# Reading a binder's interface with an FeS cluster biogenesis protein

The surface this binder covers spans several target strands, the side of a helix and nearby cysteine-containing loops. The target is an FeS cluster biogenesis domain-containing protein from unclassified Bacillota, and the sequence may be just one domain of it. All structures and binding effects here are computed, not measured.

Target sequence: MRITDNAKIVLQKVMLENERDCLWVGLQETCCGTSISVALAIAAEDDKVIEINGVPVIMQLEAVERADSIEIDEKDGQLFFNDTQAADCANCSH

Starting binder, 86 residues: QSLKDFDIILWAEEAGGIRMNGVALRAGGIEASFYYKEDASIDDVYNLAYDALERAGEKEPIFGGFSEDDIYRIAKVALLIRFVRR

The two are predicted to dock like this:
Amino acid sequence: MRITDNAKIVLQKVMLENERDCLWVGLQETCCGTSISVALAIAAEDDKVIEINGVPVIMQLEAVERADSIEIDEKDGQLFFNDTQAADCANCSH
Amino acid sequence: QSLKDFDIILWAEEAGGIRMNGVALRAGGIEASFYYKEDASIDDVYNLAYDALERAGEKEPIFGGFSEDDIYRIAKVALLIRFVRR
């Protein structure tokens, strides 16, 4: 997983505004397979916190390999999570 | 009810060329969730969150009792963080 410097600034602001201290990264089952999921979280004493470009991250074990294709960037004050391995599925509906 | 007790989990889905973002509020192994289109406004996401929490609250009271300010905060978080699938 990569986090750009501009994304770091926004992440730190969003975490502070929402009373969270880290980014949680896991997997979500979708119609088209698994996708990376994210949350703003509060680290517990038993959480394994890693640091990515100065951002504290809790990464689920099953998400580690999948997260290698994720880049977190910023544009116009918003965070964008680029995922180059996401599958396209024409038959899913919501 | 306090948002501090919940995780706000975000992910992306694409179906039939339509990009959606998934949102779940999760606590203690239970969750309430909804989806919004990539071009949704803050008011659209607020209404979707409101409806999802109202429906979830019929079965699980922990999802009831959020203030308008709490629901608005959920919508703000959802729109500040956007997944882009490739």

Every swap is made in the binder. Each trial is compared with the reference, the best design up to that point.

## The binder's first strand and its surroundings

Trial 1 swaps I to T at position 8, A to L at position 12 and A to S at position 15. All three original strand residues only graze the target: position 8 near V38 to L40, position 12 near T30 and S35, and position 15 near C89 and C92. Does this variant weaken or strengthen the association?

Prediction: Weakens it. Binder L12 gains a backbone hydrogen bond to target S35, and binder S15 bonds to the backbone of target C92. These added contacts do not explain the loss.

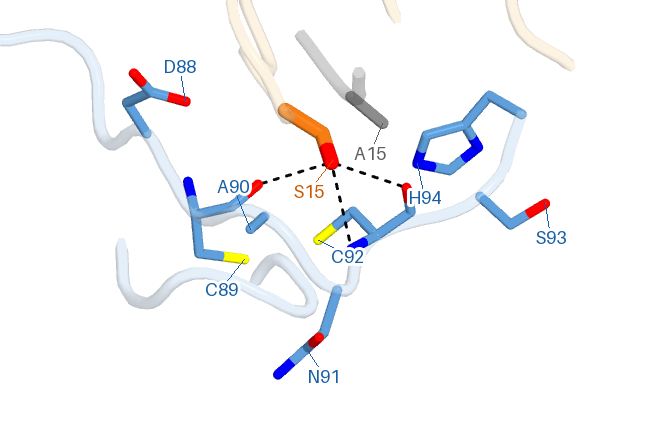
A to S at position 15 near target C89 and C92, with the old side chain gray, the new one orange and target residues blue. In every panel, a dashed line is a polar contact in that particular model; the text follows the consensus of the predictions, so the two can differ.

Trial 2 swaps W to K at position 11 and G to W at position 16. The tryptophan rests on target Q28 and S37, and the glycine shares a backbone hydrogen bond with target C89. Would this be a gain or a loss for binding?

Prediction: A large loss, with no reliable binding arrangement. Removing a broad ring or crowding a glycine loop could each be responsible.

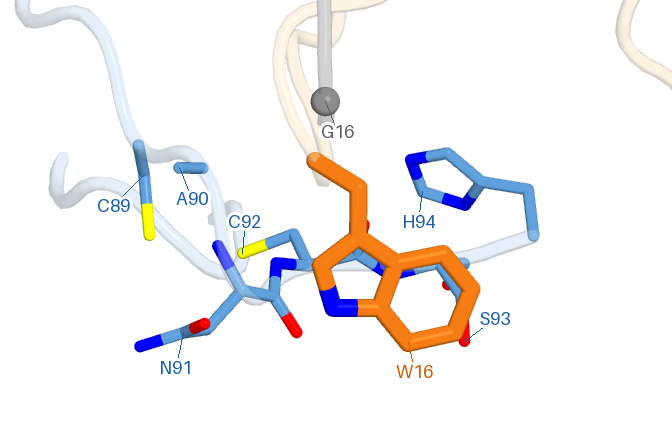
G to W at position 16, laid onto the earlier design's pose, near target C89 to H94.

Trial 3 swaps I to F at position 8 and R to Y at position 73. The isoleucine brushes target V38 to L40, and the arginine, on the second helix, brushes target N18. Tighter or looser binding?

Prediction: Much looser. The model cannot place the binder with confidence, and such light original contacts offer little explanation.

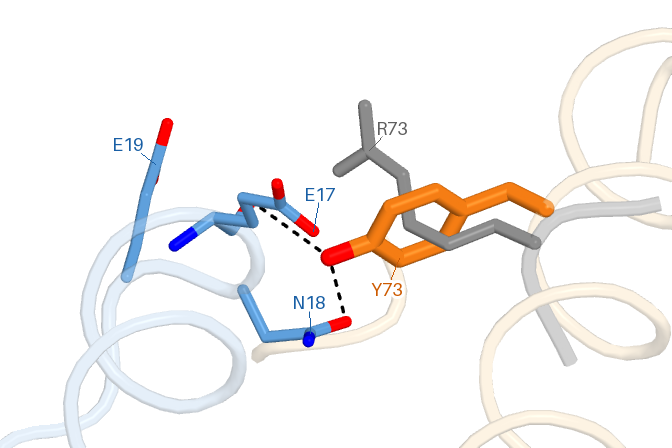
R to Y at position 73, near target E17, N18 and E19.

Trial 4 swaps E to N at position 14 and I to Y at position 30. The glutamate lies close to target D88, while the isoleucine makes no lasting target contact. Weaker or stronger?

Prediction: Stronger, and both swaps enter the reference. Binder N14 lies against target D88 and shares a backbone hydrogen bond with target A87, while binder Y30 stays off the interface. Relief of repulsion between two acids is a plausible reason, although the swaps are not tested separately.

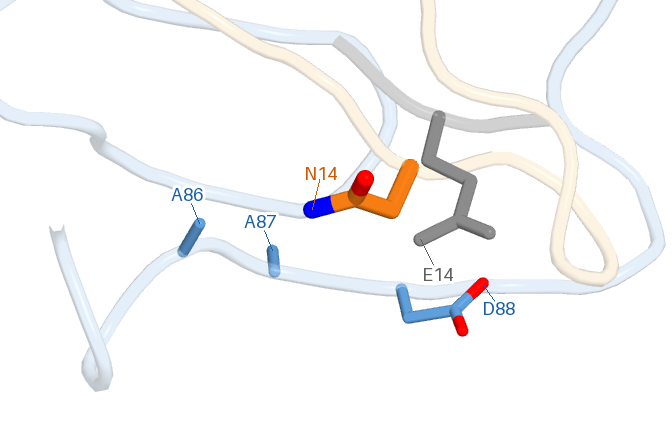
E to N at position 14, near target A86, A87 and D88.

Trial 5 swaps S to T at position 33, a third-strand site with no steady target contact. Claim: the variant and the reference bind about equally. True or false?

Prediction: False; the variant binds better and becomes the reference. The threonine also stays clear of the target, but binder G16 gains a backbone hydrogen bond with target C92. Threonine favors strands, so it may help indirectly by steadying the binder's sheet.

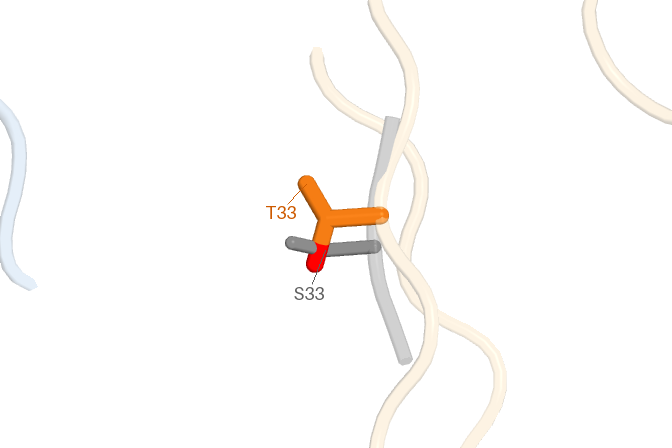
S to T at position 33, with no target residue close enough to draw.

## Around the target's tail

Trial 6 swaps E to H at position 13. The glutamate touches target T30 and H94 and hydrogen-bonds to the latter. Is the variant a worse binder than the reference?

Prediction: Yes, it binds worse. The histidine keeps the bond to target H94 and reaches C32 and C92, but binder A15 and G16 lose their contacts with target C92. The ring may displace the tail from a better arrangement.

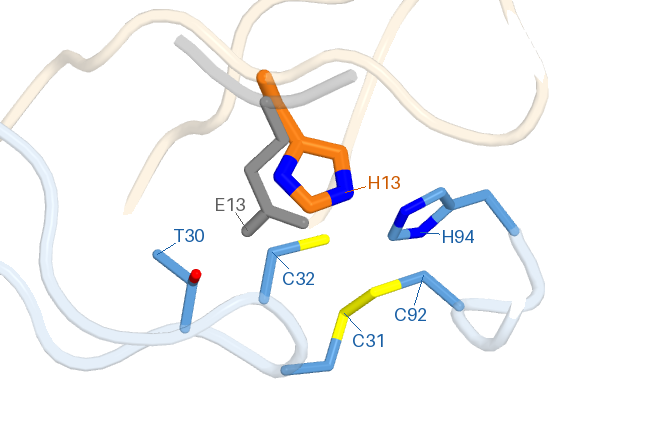
E to H at position 13, near target T30, C32, C92 and H94.

Trial 7 swaps A to I at position 15 and L to Y at position 80. The alanine touches target C92 and S93. The leucine, on the second helix, rests against target V14 and forms backbone hydrogen bonds to target Q78 and L79. Does the pair weaken or strengthen the association?

Prediction: Weakens it greatly. Binder I15 touches target C92 and H94, while binder E13 lets go of H94. Binder Y80 still meets target V14 but loses the bond to Q78. Extra bulk at either site could be the cause.

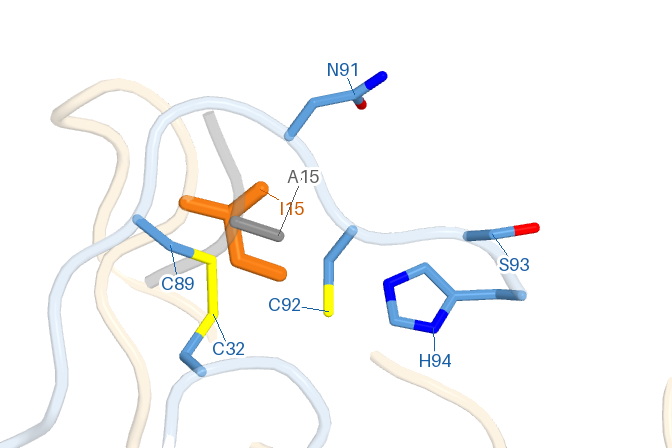
A to I at position 15, near target C92, S93 and H94.

Trial 8 swaps W to N at position 11 and M to I at position 20. The tryptophan covers target Q28 and S37, and the methionine leans on target H94. A gain or a loss for binding?

Prediction: A large loss, and no trustworthy complex emerges. Losing the tryptophan is a suspect shared with trial 2, though the methionine may matter too.

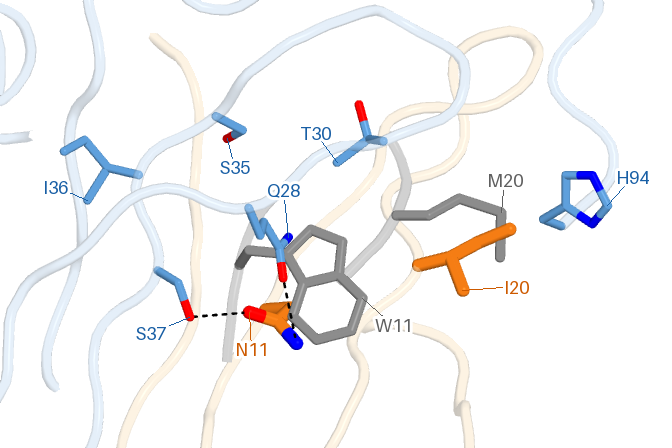
W to N at position 11 and M to I at position 20, with target Q28, S37 and H94.

## The target's strands and helix

Trial 9 swaps L to F at position 10, E to D at position 38 and Y to F at position 46. The leucine's backbone pairs with target V38, and the other two have no persistent target contact. Tighter or looser binding?

Prediction: Tighter, and all three swaps carry forward. Binder F10 keeps the backbone pairing and also settles against target V38, while the other two remain out of contact. Better hydrophobic coverage may explain the gain, but no swap is isolated.

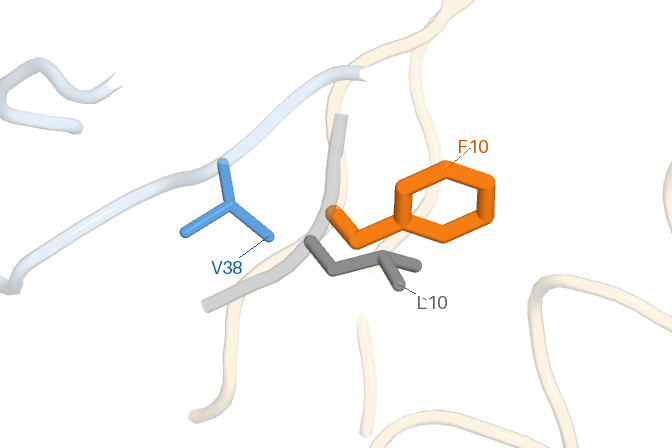
L to F at position 10, beside target V38.

Trial 10 swaps W to T at position 11 and R to N at position 86. The tryptophan lies across target Q28 and S37, and the arginine touches and hydrogen-bonds to target N82. Weaker or stronger?

Prediction: Much weaker. Binder T11 keeps target S37 and bonds to the I36 backbone but no longer covers Q28. Binder N86 trades target N82 for D83 and T84. A small polar side chain probably cannot replace the tryptophan's broad surface.

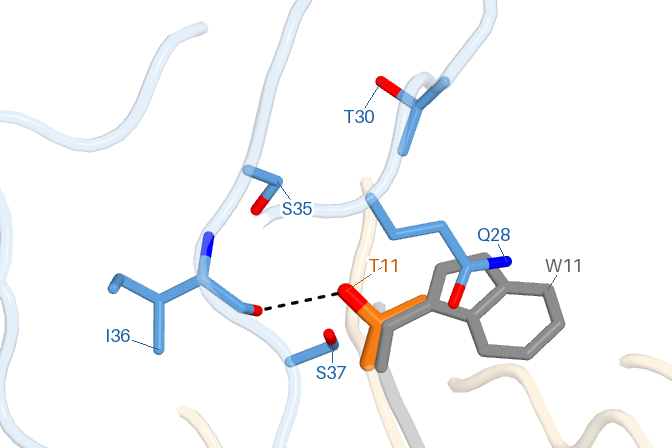
W to T at position 11, near target Q28, I36 and S37.

Trial 11 swaps F to Y at position 83, where the fourth strand presses on target V38 and F81. Claim: the variant and the reference bind about equally. True or false?

Prediction: False; the variant binds far worse. The tyrosine retains target F81, but both it and binder I81 lose target V38. The added hydroxyl probably fits poorly in this snug, nonpolar patch.

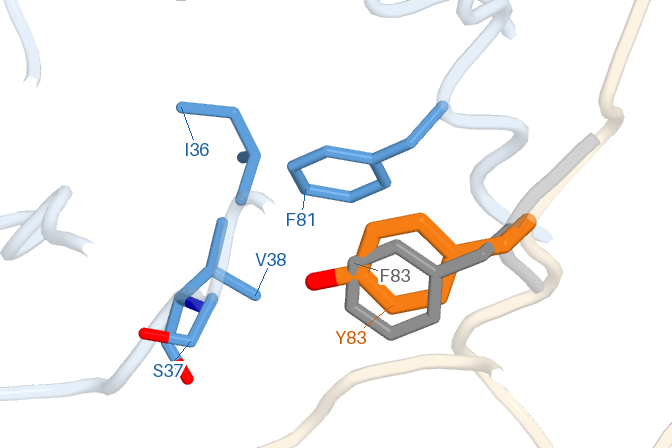
F to Y at position 83, near target I36, V38 and F81.

Trial 12 swaps E to K at position 13 and L to R at position 80. The glutamate touches target T30, and the leucine nestles among target V10, V14 and L79. Is the variant a worse binder than the reference?

Prediction: Yes, far worse, and the binder shifts position. Binder K13 only skims target H94. Binder R80 forms a salt bridge with target E17, but it sits near target K13 and gives up the hydrophobic packing, probably a poor exchange.

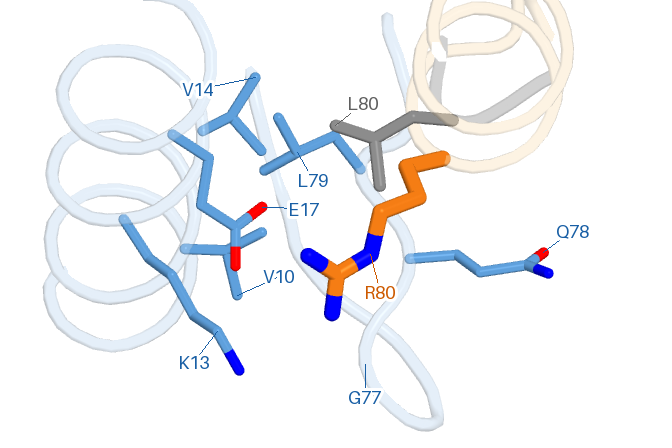
L to R at position 80, near target V10, K13, V14 and E17.

Trial 13 swaps L to E at position 80 and F to M at position 83. The leucine contacts target V10, V14 and L79, and the phenylalanine contacts target V38 and F81. Does the pair weaken or strengthen the association?

Prediction: Weakens it greatly. Binder M83 still reaches target V38 and F81, along with I36. Binder E80 loses target V10 and L79 and approaches the like-charged E17, making it the likelier culprit.

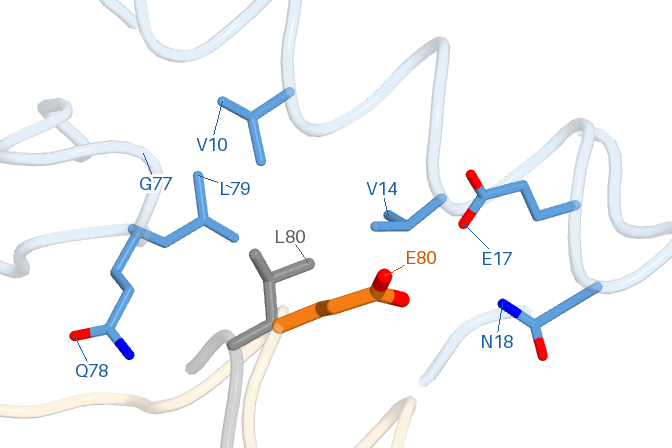
L to E at position 80, near target V10, V14, E17 and L79.

Trial 14 swaps W to G at position 11, A to Y at position 12 and F to L at position 83. The tryptophan meets target Q28 and S37, the alanine's backbone bonds to target S35, and the phenylalanine meets target V38 and F81. A gain or a loss for binding?

Prediction: A large loss, with no dependable placement of the binder. Removing aromatic rings from both contacting strands plausibly costs too much packing.

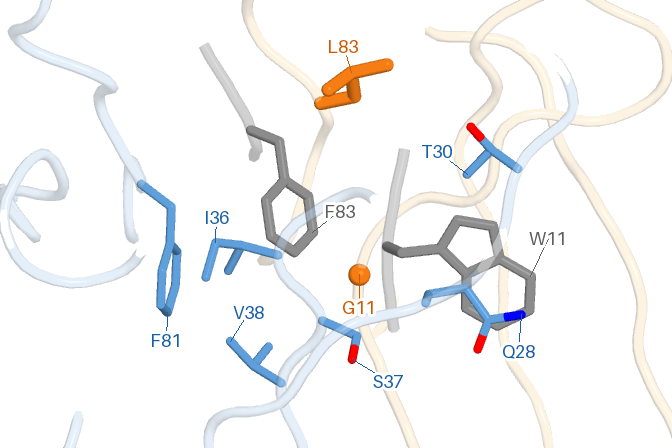
W to G at position 11 and F to L at position 83, laid onto the earlier design's pose, near target Q28, S37, V38 and F81.

## The rim and other binder sites

Trial 15 swaps only A to I at position 15, where the alanine now just grazes target C92. Tighter or looser binding?

Prediction: Neither, really, so the reference stays. The isoleucine makes no steady target contact. This tolerance points to the tyrosine at position 80 as the problem in trial 7, although the reference has since changed.

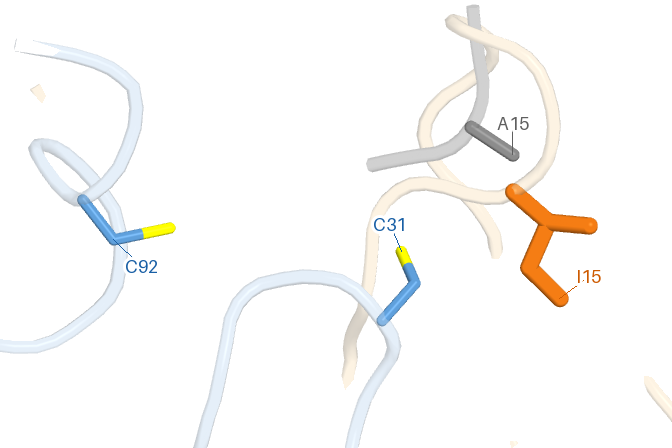
A to I at position 15, near target C31 and C92.

Trial 16 swaps E to R at position 13 and V to E at position 77. The glutamate touches target T30, and the valine lightly meets target V14, N18 and L40. Weaker or stronger?

Prediction: Much weaker, and the binding arrangement is uncertain. Either the charge reversal or a new acid beside nonpolar target residues could be at fault.

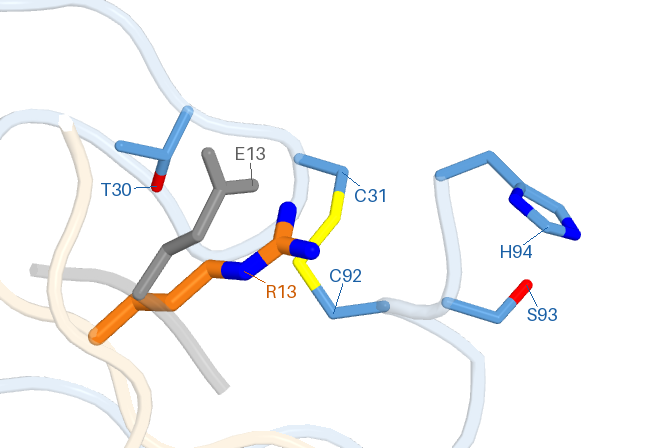
E to R at position 13, near target T30, C92 and H94.

Trial 17 swaps L to A at position 79 and R to E at position 86. The leucine's backbone bonds to target Q78, and the arginine touches and bonds to target N82. Claim: the variant and the reference bind about equally. True or false?

Prediction: True, about equally, and neither swap is kept. Binder A79 preserves the bond to target Q78, and binder E86 pairs its backbone with target D83. Neither original side chain seems essential, which points to position 11 in trial 10.

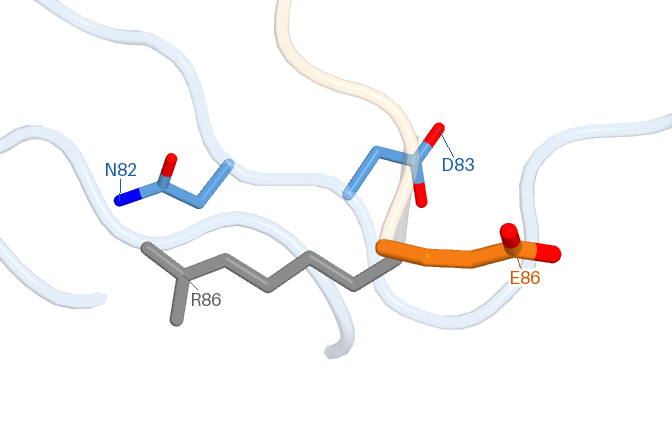
R to E at position 86, near target N82 and D83.

Trial 18 swaps F to L at position 10 and L to S at position 80. The phenylalanine covers target V38 and pairs with its backbone, while the leucine sits against target V10, V14 and L79. Is the variant a worse binder than the reference?

Prediction: Yes, it binds worse. Binder L10 keeps only the backbone pairing, and binder S80 hardly reaches the target. Both swaps shed hydrophobic contact, so both may contribute.

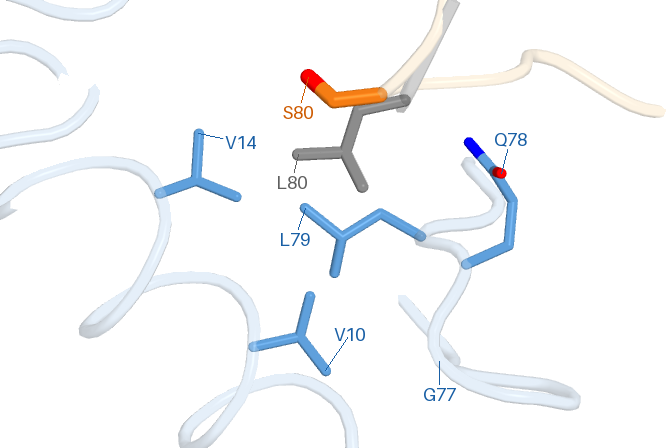
L to S at position 80, near target V10, V14 and L79.

Trial 19 swaps A to R at position 27, on the second strand, and E to D at position 68, on the second helix. Neither residue has a lasting target contact. Does the pair weaken or strengthen the association?

Prediction: Strengthens it, and both swaps are kept. The new residues also stay off the interface, so contacts do not explain the gain.

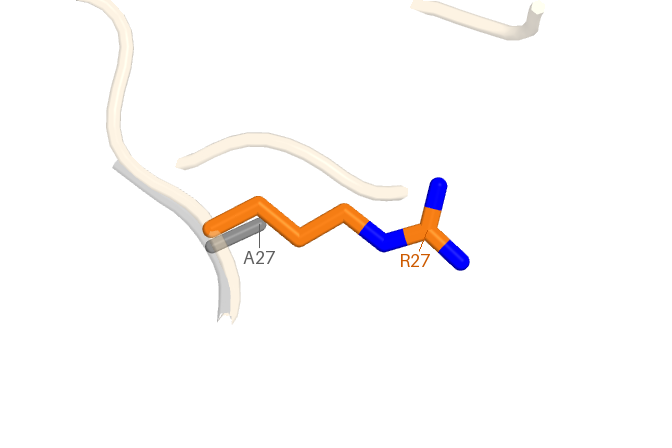
A to R at position 27, with no target residue close enough to draw.

## The whole interface

The best design combines the swaps from trials 4, 5, 9 and 19. It is predicted to bind far better than the starting binder, and its interface is modelled with confidence.

Final binder: QSLKDFDIIFWAENAGGIRMNGVALRRGGYEATFYYKDDASIDDVFNLAYDALERAGEKEPIFGGFSDDDIYRIAKVALLIRFVRR

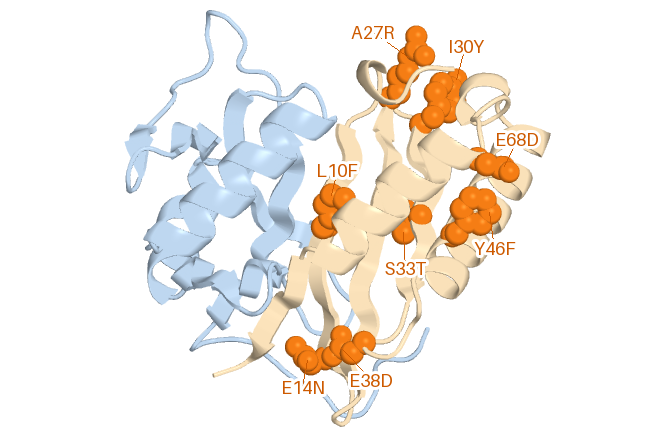
The final complex, with the target pale blue, the binder pale orange and side chains that differ from the start shown as orange spheres.

The predictions favor two binder strands held to the target by backbone hydrogen bonds, one at target V38 and the other along target L79 to D83. Large nonpolar side chains support them: binder W11 over target Q28 and S37, binder F83 against target F81, and probably binder F10 on target V38. Binder L80 fills the patch formed by target V10, V14 and L79. Every variant that replaces W11, L80 or F83 is predicted to bind worse, though only the tyrosine at position 83 is tested alone.

Near the target's tail, the predictions favor glutamate at binder position 13 and a neutral asparagine at position 14. Binder positions 15, 79 and 86 appear more forgiving, and sites away from the interface can help, as threonine at position 33 does. The changes to avoid are a smaller residue at position 11, a charged or polar one at position 80, a hydroxyl on the ring at position 83, and an acid at position 14 facing target D88.